Side-chain replacements in a minibinder against SlyX

The target was the SlyX protein from Betaproteobacteria.

Target sequence: MPMATDIMTDTDALPDLQALAKRLFDLEIKAGLADDMLDQLNQTIFRQQRQIELLGKELFELRRQGQEGPGTPRNLRDELPPHY

Starting binder, 66 residues: MSPSERTREAQRLVYRALIEKQAALIEFWSAILKIESSSENRKEIKEIIEAYKARYARFKRRLGEL

Computed backbone of the complex, before any changes:
């Protein structure tokens, strides 16, 4: 018998094709959800970077204010640097 | 390149790849839909295509915000 006849008797493989199709649909859904998670992570990273930049500016300003702030005038040169 | 600039470039690369993926999958499933005769499978394929279209638009917007 030709191999073509054996192929025709393999029509029971059609349920396997439907099972593969269902698995492909499920995988497409899961892959899309992973893409959504990548988007969520990128948005979180973006927001966290902006928060870090803002905190850095506040820290710099606090250090600057502390250096110019109400330091106790214990130094005899408080008013001096305008020498000359 | 500063660390934040390097991160932003990496984020742009991710969104470009995601956008390309959605476009290719929309094209692929749209072609499959033309030959699919099962009403149940056609419904699932249409839902997949709509989800990819929504992702395509969202990711393009995200890229433009960077």
């Amino acid at each position: 018998m030709p191999m073509a006849t054996d192929i025709m008797t393999d029509t029971d493989a059609l349920p396997d094709l439907q099972a593969l199709a269902k698995r492909l649909f499920d995988l497409e859904i899961k892959a899309g959800l992973a893409d959504d998670m990548l988007d969520q992570l990128n948005q979180t990273i973006f927001r966290q970077q902006r928060q870090i930049e803002l905190l850095g500016k506040e820290l710099f300003e606090l250090r600057r204010q502390g250096q110019e702030g109400p330091g106790t005038p214990r130094n005899l040169r408080d008013e001096l640097p305008p020498h000359y | 390149m500063s660390p934040s600039e390097r991160t932003r470039e990496a984020q742009r690369l991710v969104y470009r790849a995601l956008i390309e993926k959605q476009a290719a999958l929309i094209e692929f499933w749209s072609a499959i839909l033309k030959i699919e005769s099962s009403s149940e499978n056609r419904k699932e394929i249409k839902e997949i295509i709509e989800a990819y279209k929504a992702r395509y638009a969202r990711f393009k917007r995200r890229l433009g915000e960077l």

All structures and effects on binding described here were computed, and none was measured by experiment.

1. We assessed Arg55→Asn with Arg62→Leu in the binder's second helix, and the mutant was predicted to bind far more weakly than the starting design. Arg55 had hydrogen-bonded to the backbone of target Gly32 and formed a salt bridge with Asp36, while Arg62 had paired with target Asp39 and hydrogen-bonded to Gln43. The mutant could not be placed reliably. Removing two positive charges from opposite an acidic surface was a plausible cause.

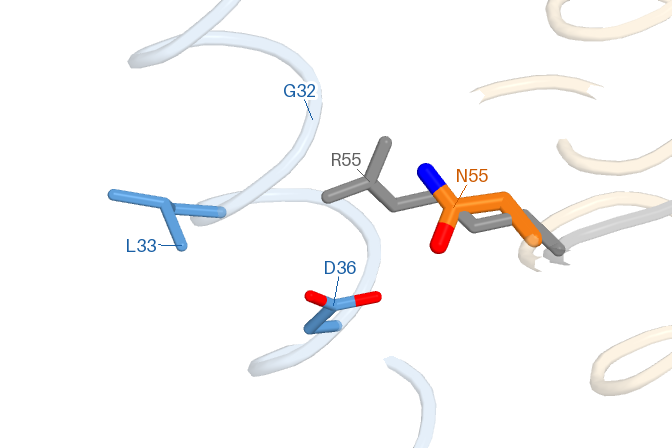
Arg55→Asn, laid onto the earlier pose near target Gly32, Leu33 and Asp36, with the old side chain gray, the new one orange and target residues blue. Each close-up shows one of several predicted models, with close polar atoms joined by dashes; the text follows the consensus of the predictions, so the two can differ.

2. The predicted effect of Leu18→Gly with Asn41→Leu was to weaken binding. Leu18, in the first helix, had rested against target Asp35 and Leu38, and Asn41, in the second, against target Phe25. Neither new residue kept a steady contact. Binder Val14 and Leu25 picked up some packing, but Gln11 and Tyr15 lost their hydrogen bonds to the target backbone. Glycine both removes a side chain and favors helices poorly, though its share of the loss was not isolated.

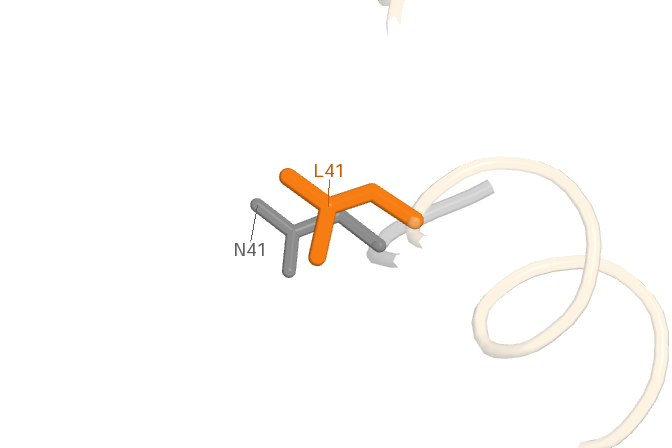
Asn41→Leu, with the old binder laid onto the new pose and no target residue close enough to draw.

3. The model suggested that Gln22→Tyr with Arg58→Phe left affinity far lower than before, and it found no convincing complex. Gln22 had hydrogen-bonded to target Asp35, and Arg58 had formed salt bridges with both Asp36 and Asp39. Bulky, neutral rings were probably poor substitutes for flexible polar side chains among these carboxylates.

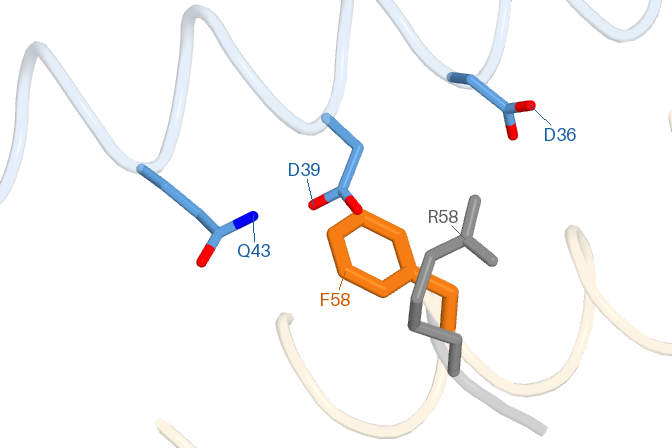
Arg58→Phe, laid onto the earlier pose near target Asp36, Asp39 and Gln43.

4. Modeling indicated that Tyr52→Leu with Arg62→Glu greatly loosened binding, leaving the binder without a well-defined position. Tyr52 had hydrogen-bonded to both the side chain and the backbone of target Glu28, which a leucine side chain cannot do. Glu62 would have set a negative charge where arginine had paired with target Asp39. Either change could have been responsible.

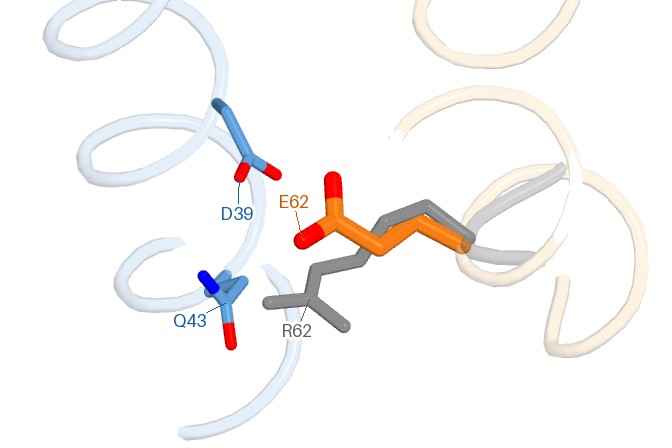
Arg62→Glu, laid onto the earlier pose near target Asp39 and Gln43.

5. We assessed Ile48→Tyr with Arg55→Asn, and the predictions put this mutant far behind the starting design, still the best so far. Ile48 had lain against target Phe25, but with no trustworthy pose the fit of tyrosine could not be judged. The replacement shared with mutant 1 cast suspicion on Asn55, which is uncharged and probably too short to span target Gly32 and Asp36.

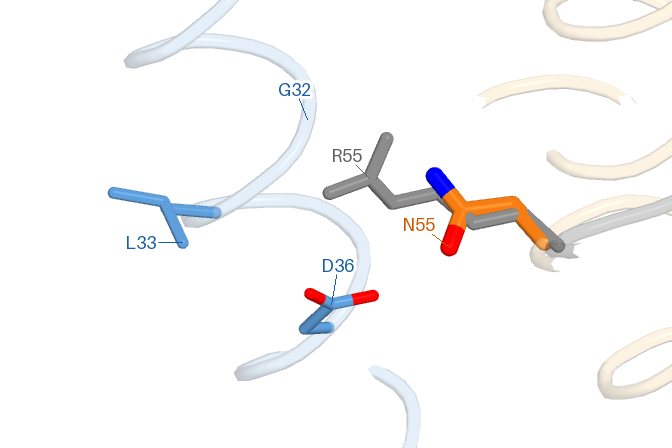
Arg55→Asn, laid onto the earlier pose beside target Gly32, Leu33 and Asp36.

6. What Trp29→Tyr with Asn41→Asp did to predicted binding was weaken it. The indole of Trp29, on the first helix, had covered target Phe25 and Glu28, whereas the smaller tyrosine only grazed Glu28. Asp41 lost its hold on Phe25, as did binder Glu44 and Ile45. A new contact between binder Ser4 and target Gln49 apparently did not make up for the thinner packing around that ring.

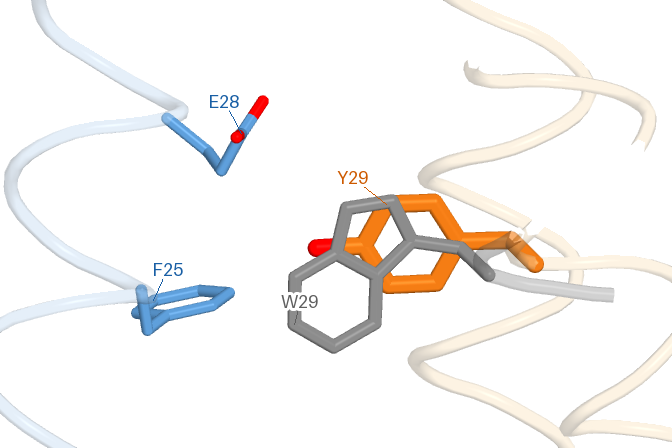
Trp29→Tyr, with target Phe25 and Glu28.

7. The model suggested that Val14→Thr with Ile48→Phe raised affinity. Thr14, like the valine, only brushed target Asn42. Where Ile48 had reached just Phe25 of the target, Phe48 lay against Phe25, Glu28 and Ile29. Broader burial of this largely hydrophobic patch was an attractive explanation, although the replacements were not tested apart. Both were carried forward in the new best design.

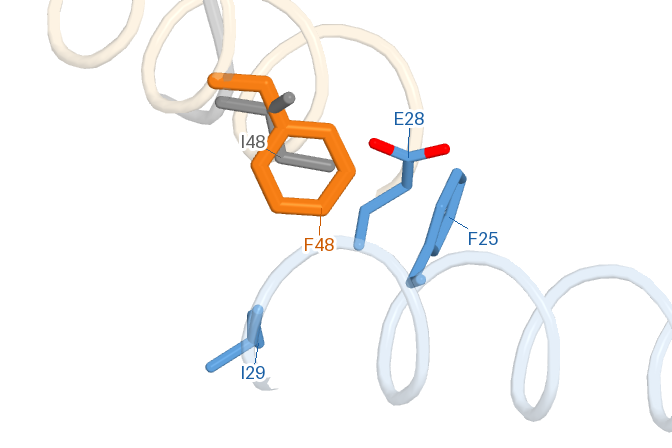
Ile48→Phe, with target Phe25, Glu28 and Ile29.

8. In the modeled complex, Ile45→Thr with Arg62→Gln loosened binding relative to the best design so far. Ile45 had sat against target Phe25, which the smaller, more polar threonine scarcely reached. Gln62 still leaned on target Gln43 but gave up the arginine's packing and salt bridge with Asp39. Contacts thinned at both ends of the second helix, and either loss could have mattered.

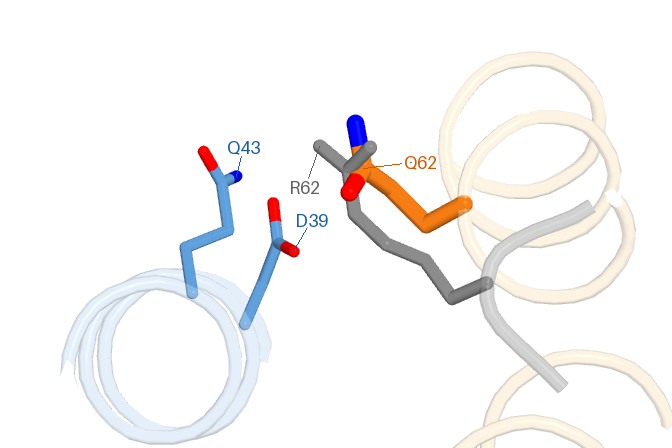
Arg62→Gln, with target Asp39 and Gln43.

9. We assessed Phe48→Gln with Arg62→Met, and the mutant was predicted to underperform the best design so far. Gln48 kept target Phe25 and Ile29 but lost Glu28, and Met62 kept Gln43 but lost Asp39. Binder Asn41 and Ile45 also traded target Phe25 for Pro2, and Trp29 lost a contact with target Leu24. As in mutant 8, position 62 no longer engaged Asp39, a possible common cause.

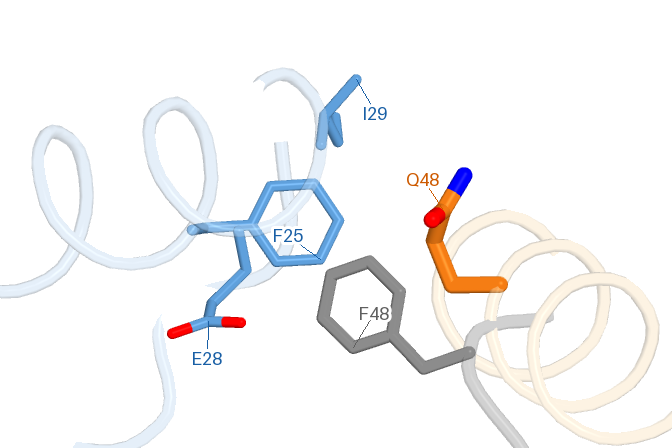
Phe48→Gln, with target Phe25, Glu28 and Ile29.

10. The computed effect of Leu18→Val alone was to weaken binding severely, and no reliable pose remained. Leucine had reached target Asp35 and Leu38 from the middle of the first helix. Valine is shorter and branches next to the backbone, which may have spoiled that fit. Lost bulk could not be the whole story, since the mutant carrying Gly18 had still docked.

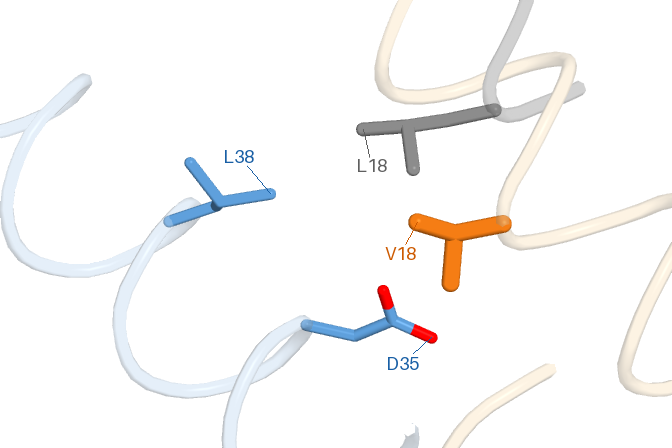
Leu18→Val, with target Asp35 and Leu38.

11. The model suggested that Asn41→Trp with Arg55→Thr left affinity far lower than before, with the binder's placement uncertain. Tryptophan added considerable bulk where asparagine had touched target Phe25, and threonine could offer no salt bridge to target Asp36. Like the earlier mutants lacking Arg55, this one failed to dock convincingly, though each carried a second replacement.

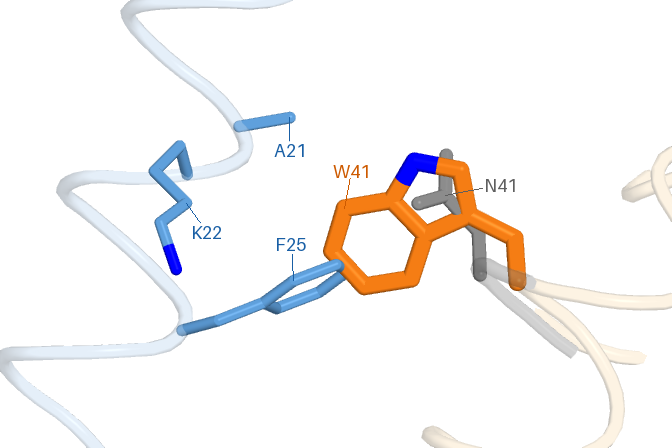
Asn41→Trp, laid onto the earlier pose near target Ala21, Lys22 and Phe25.

12. Modeling indicated that Leu13→Ala with Arg62→Asn tightened binding. Position 13, in the first helix, made no steady target contact with either side chain. Asn62 gave up the salt bridge but hydrogen-bonded to target Asp39 and Gln43, and binder Gln11 gained a hydrogen bond from its backbone to target Asn42. A positive charge at 62 was therefore dispensable. The short amide may have suited Asp39 better than glutamine or methionine had, but Ala13 could also have contributed. Both replacements were kept.

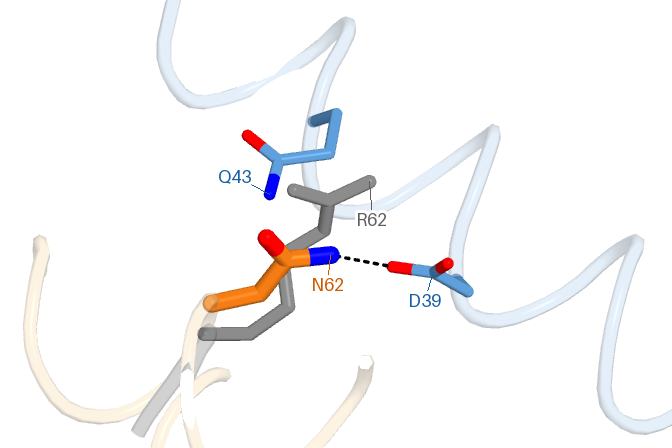
Arg62→Asn, with target Asp39 and Gln43.

13. We assessed Lys21→Asp with Glu65→Ala, and predicted binding fell below that of the best design so far. Lys21, on the first helix, had lain against target Asp35 and formed a salt bridge with it, whereas Asp21 made no lasting contact. Position 65, near the binder's C-terminus, only skimmed target Phe46 before and after. The charge reversal opposite Asp35 was thus the likelier cause.

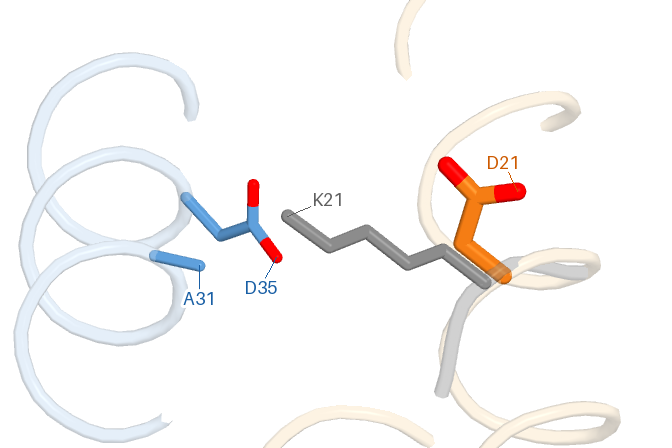
Lys21→Asp, with target Ala31 and Asp35.

14. The predicted effect of Phe28→Lys was to strengthen binding, and it was carried forward. Binder Phe28, on the first helix, had made no steady target contact. The lysine only grazed target Glu28, while binder Trp29 lost its contact with target Leu24. These contacts did not explain the gain. Attraction to the acidic surface and removal of an unused hydrophobic ring were both possibilities.

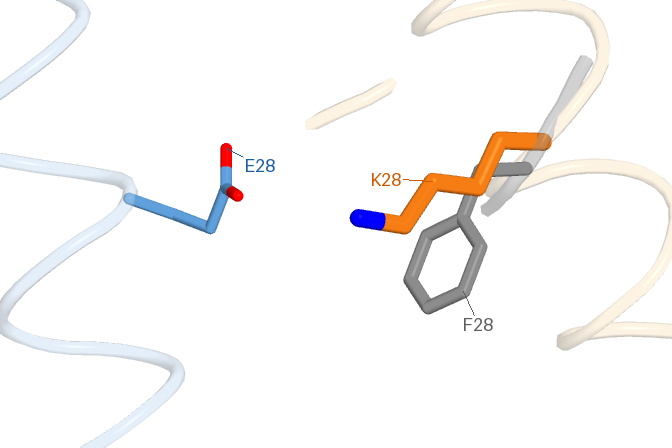
Binder Phe28→Lys, with target Glu28.

15. The model suggested that Phe48→Ala left affinity about where it was, and Phe48 stayed. Alanine kept only target Phe25 of the ring's three partners. Binder Asn41 and Ile45 lost Phe25, and Tyr52 lost a hydrogen bond to target Glu28. In exchange, binder Leu25 packed against Glu28, Lys28 formed a salt bridge with it, and Arg55 settled against target Asp36. These shifts may have compensated, and they cautioned against crediting the gain in mutant 7 to the ring alone.

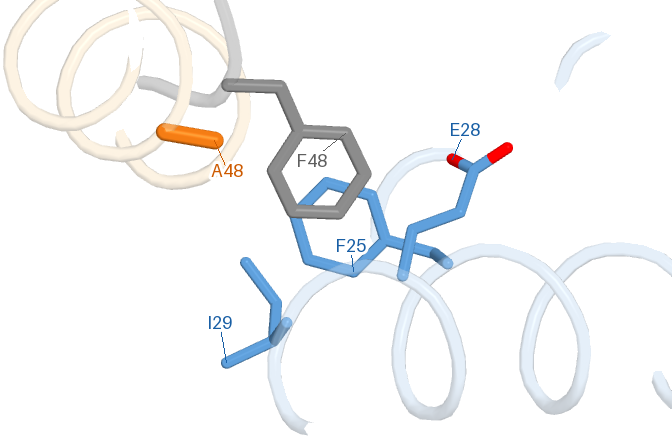
Phe48→Ala, with target Phe25, Glu28 and Ile29.

16. In the modeled complex, Glu40→Leu did not appreciably change binding, and it was not adopted. Glu40, near the start of the second helix, had formed a salt bridge with target Lys22 in the starting design, but had no steady partner in the best design so far. Leucine found none either, so there was evidently little to lose or gain.

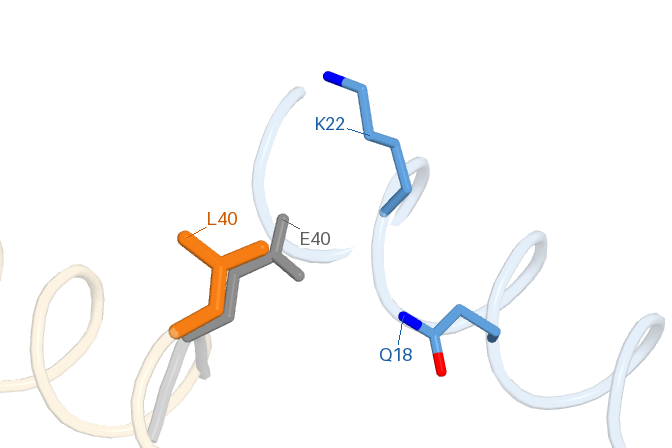
Glu40→Leu, with target Gln18 and Lys22.

17. We assessed Lys28→Glu, and the mutant was predicted to perform much like the best design so far, which kept its lysine. The faint contact with target Glu28 disappeared, and binder Trp29 regained target Leu24. Since opposite charges served about equally well, the gain in mutant 14 more likely came from removing phenylalanine than from adding a positive charge.

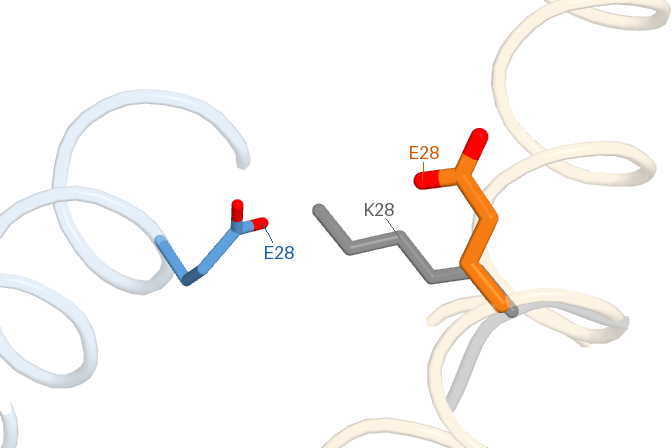
Binder Lys28→Glu, with target Glu28.

18. What Tyr15→Glu did to predicted binding was leave it essentially as it was, so Tyr15 stayed. This first-helix tyrosine had hydrogen-bonded to target Asp39 and lain across Asp39 and Asn42. Glutamate brought a like charge close to Asp39 but hydrogen-bonded to Asn42. That bond, with new packing by binder Leu18, Trp29 and Arg55, may have offset the repulsion.

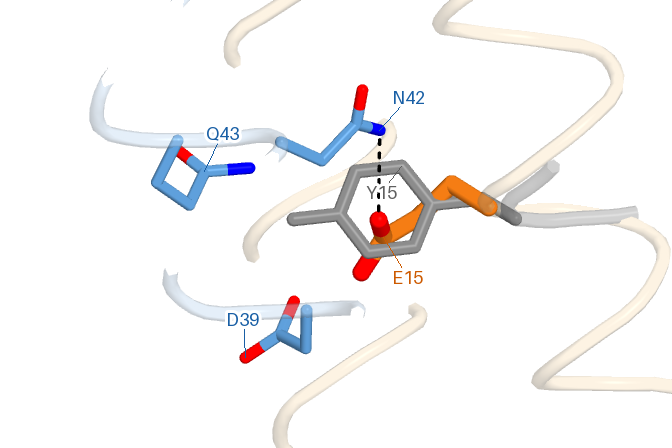
Tyr15→Glu, with target Asp39, Asn42 and Gln43.

The best design overall was mutant 14, carrying Leu13→Ala, Val14→Thr, Phe28→Lys, Ile48→Phe and Arg62→Asn. It was predicted to bind far better than the starting design, and its interface was modeled with confidence.

Final binder: MSPSERTREAQRATYRALIEKQAALIEKWSAILKIESSSENRKEIKEFIEAYKARYARFKRNLGEL

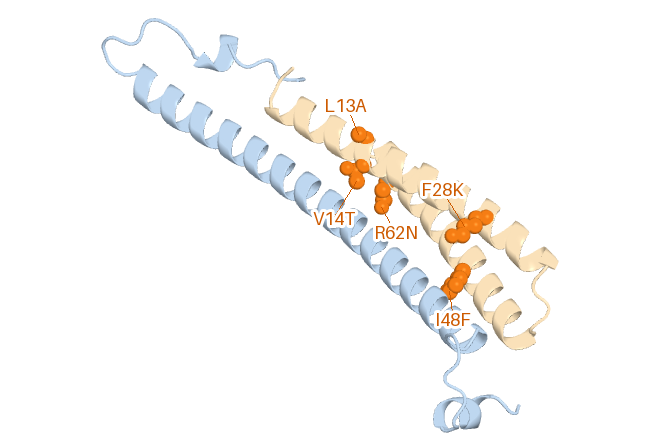
The whole final complex, with the target pale blue, the binder pale orange and the side chains that differ from the start as orange spheres.

Taken together, the predictions favored positive charges and hydrogen-bond donors facing the target's acidic stripe: binder Lys21 and Gln22 at Asp35, Arg55 at Gly32 and Asp36, and Arg58 at Asp36 and Asp39. Position 62 did well with a short amide bonded to target Asp39. The clearest single preference was for leucine at binder position 18, against target Asp35 and Leu38.

Around target Phe25 and Glu28, the predictions favored broad nonpolar cover from binder Trp29 and Ile45, with Asn41 alongside and Tyr52 donating a hydrogen bond. Much of this rested on paired replacements. Binder Gln11 at target Asn42, Phe59 at Asp35 and Asp39, and Arg8 and Leu66 at Phe46 also contributed contacts but were never varied.

There was more freedom at binder positions 15, 40 and 48, and position 28 did better with either charge than with phenylalanine. The predictions argued against valine at 18, thinner packing around target Phe25, and short, acidic or aromatic substitutes for the basic residues at binder positions 21, 55 and 58.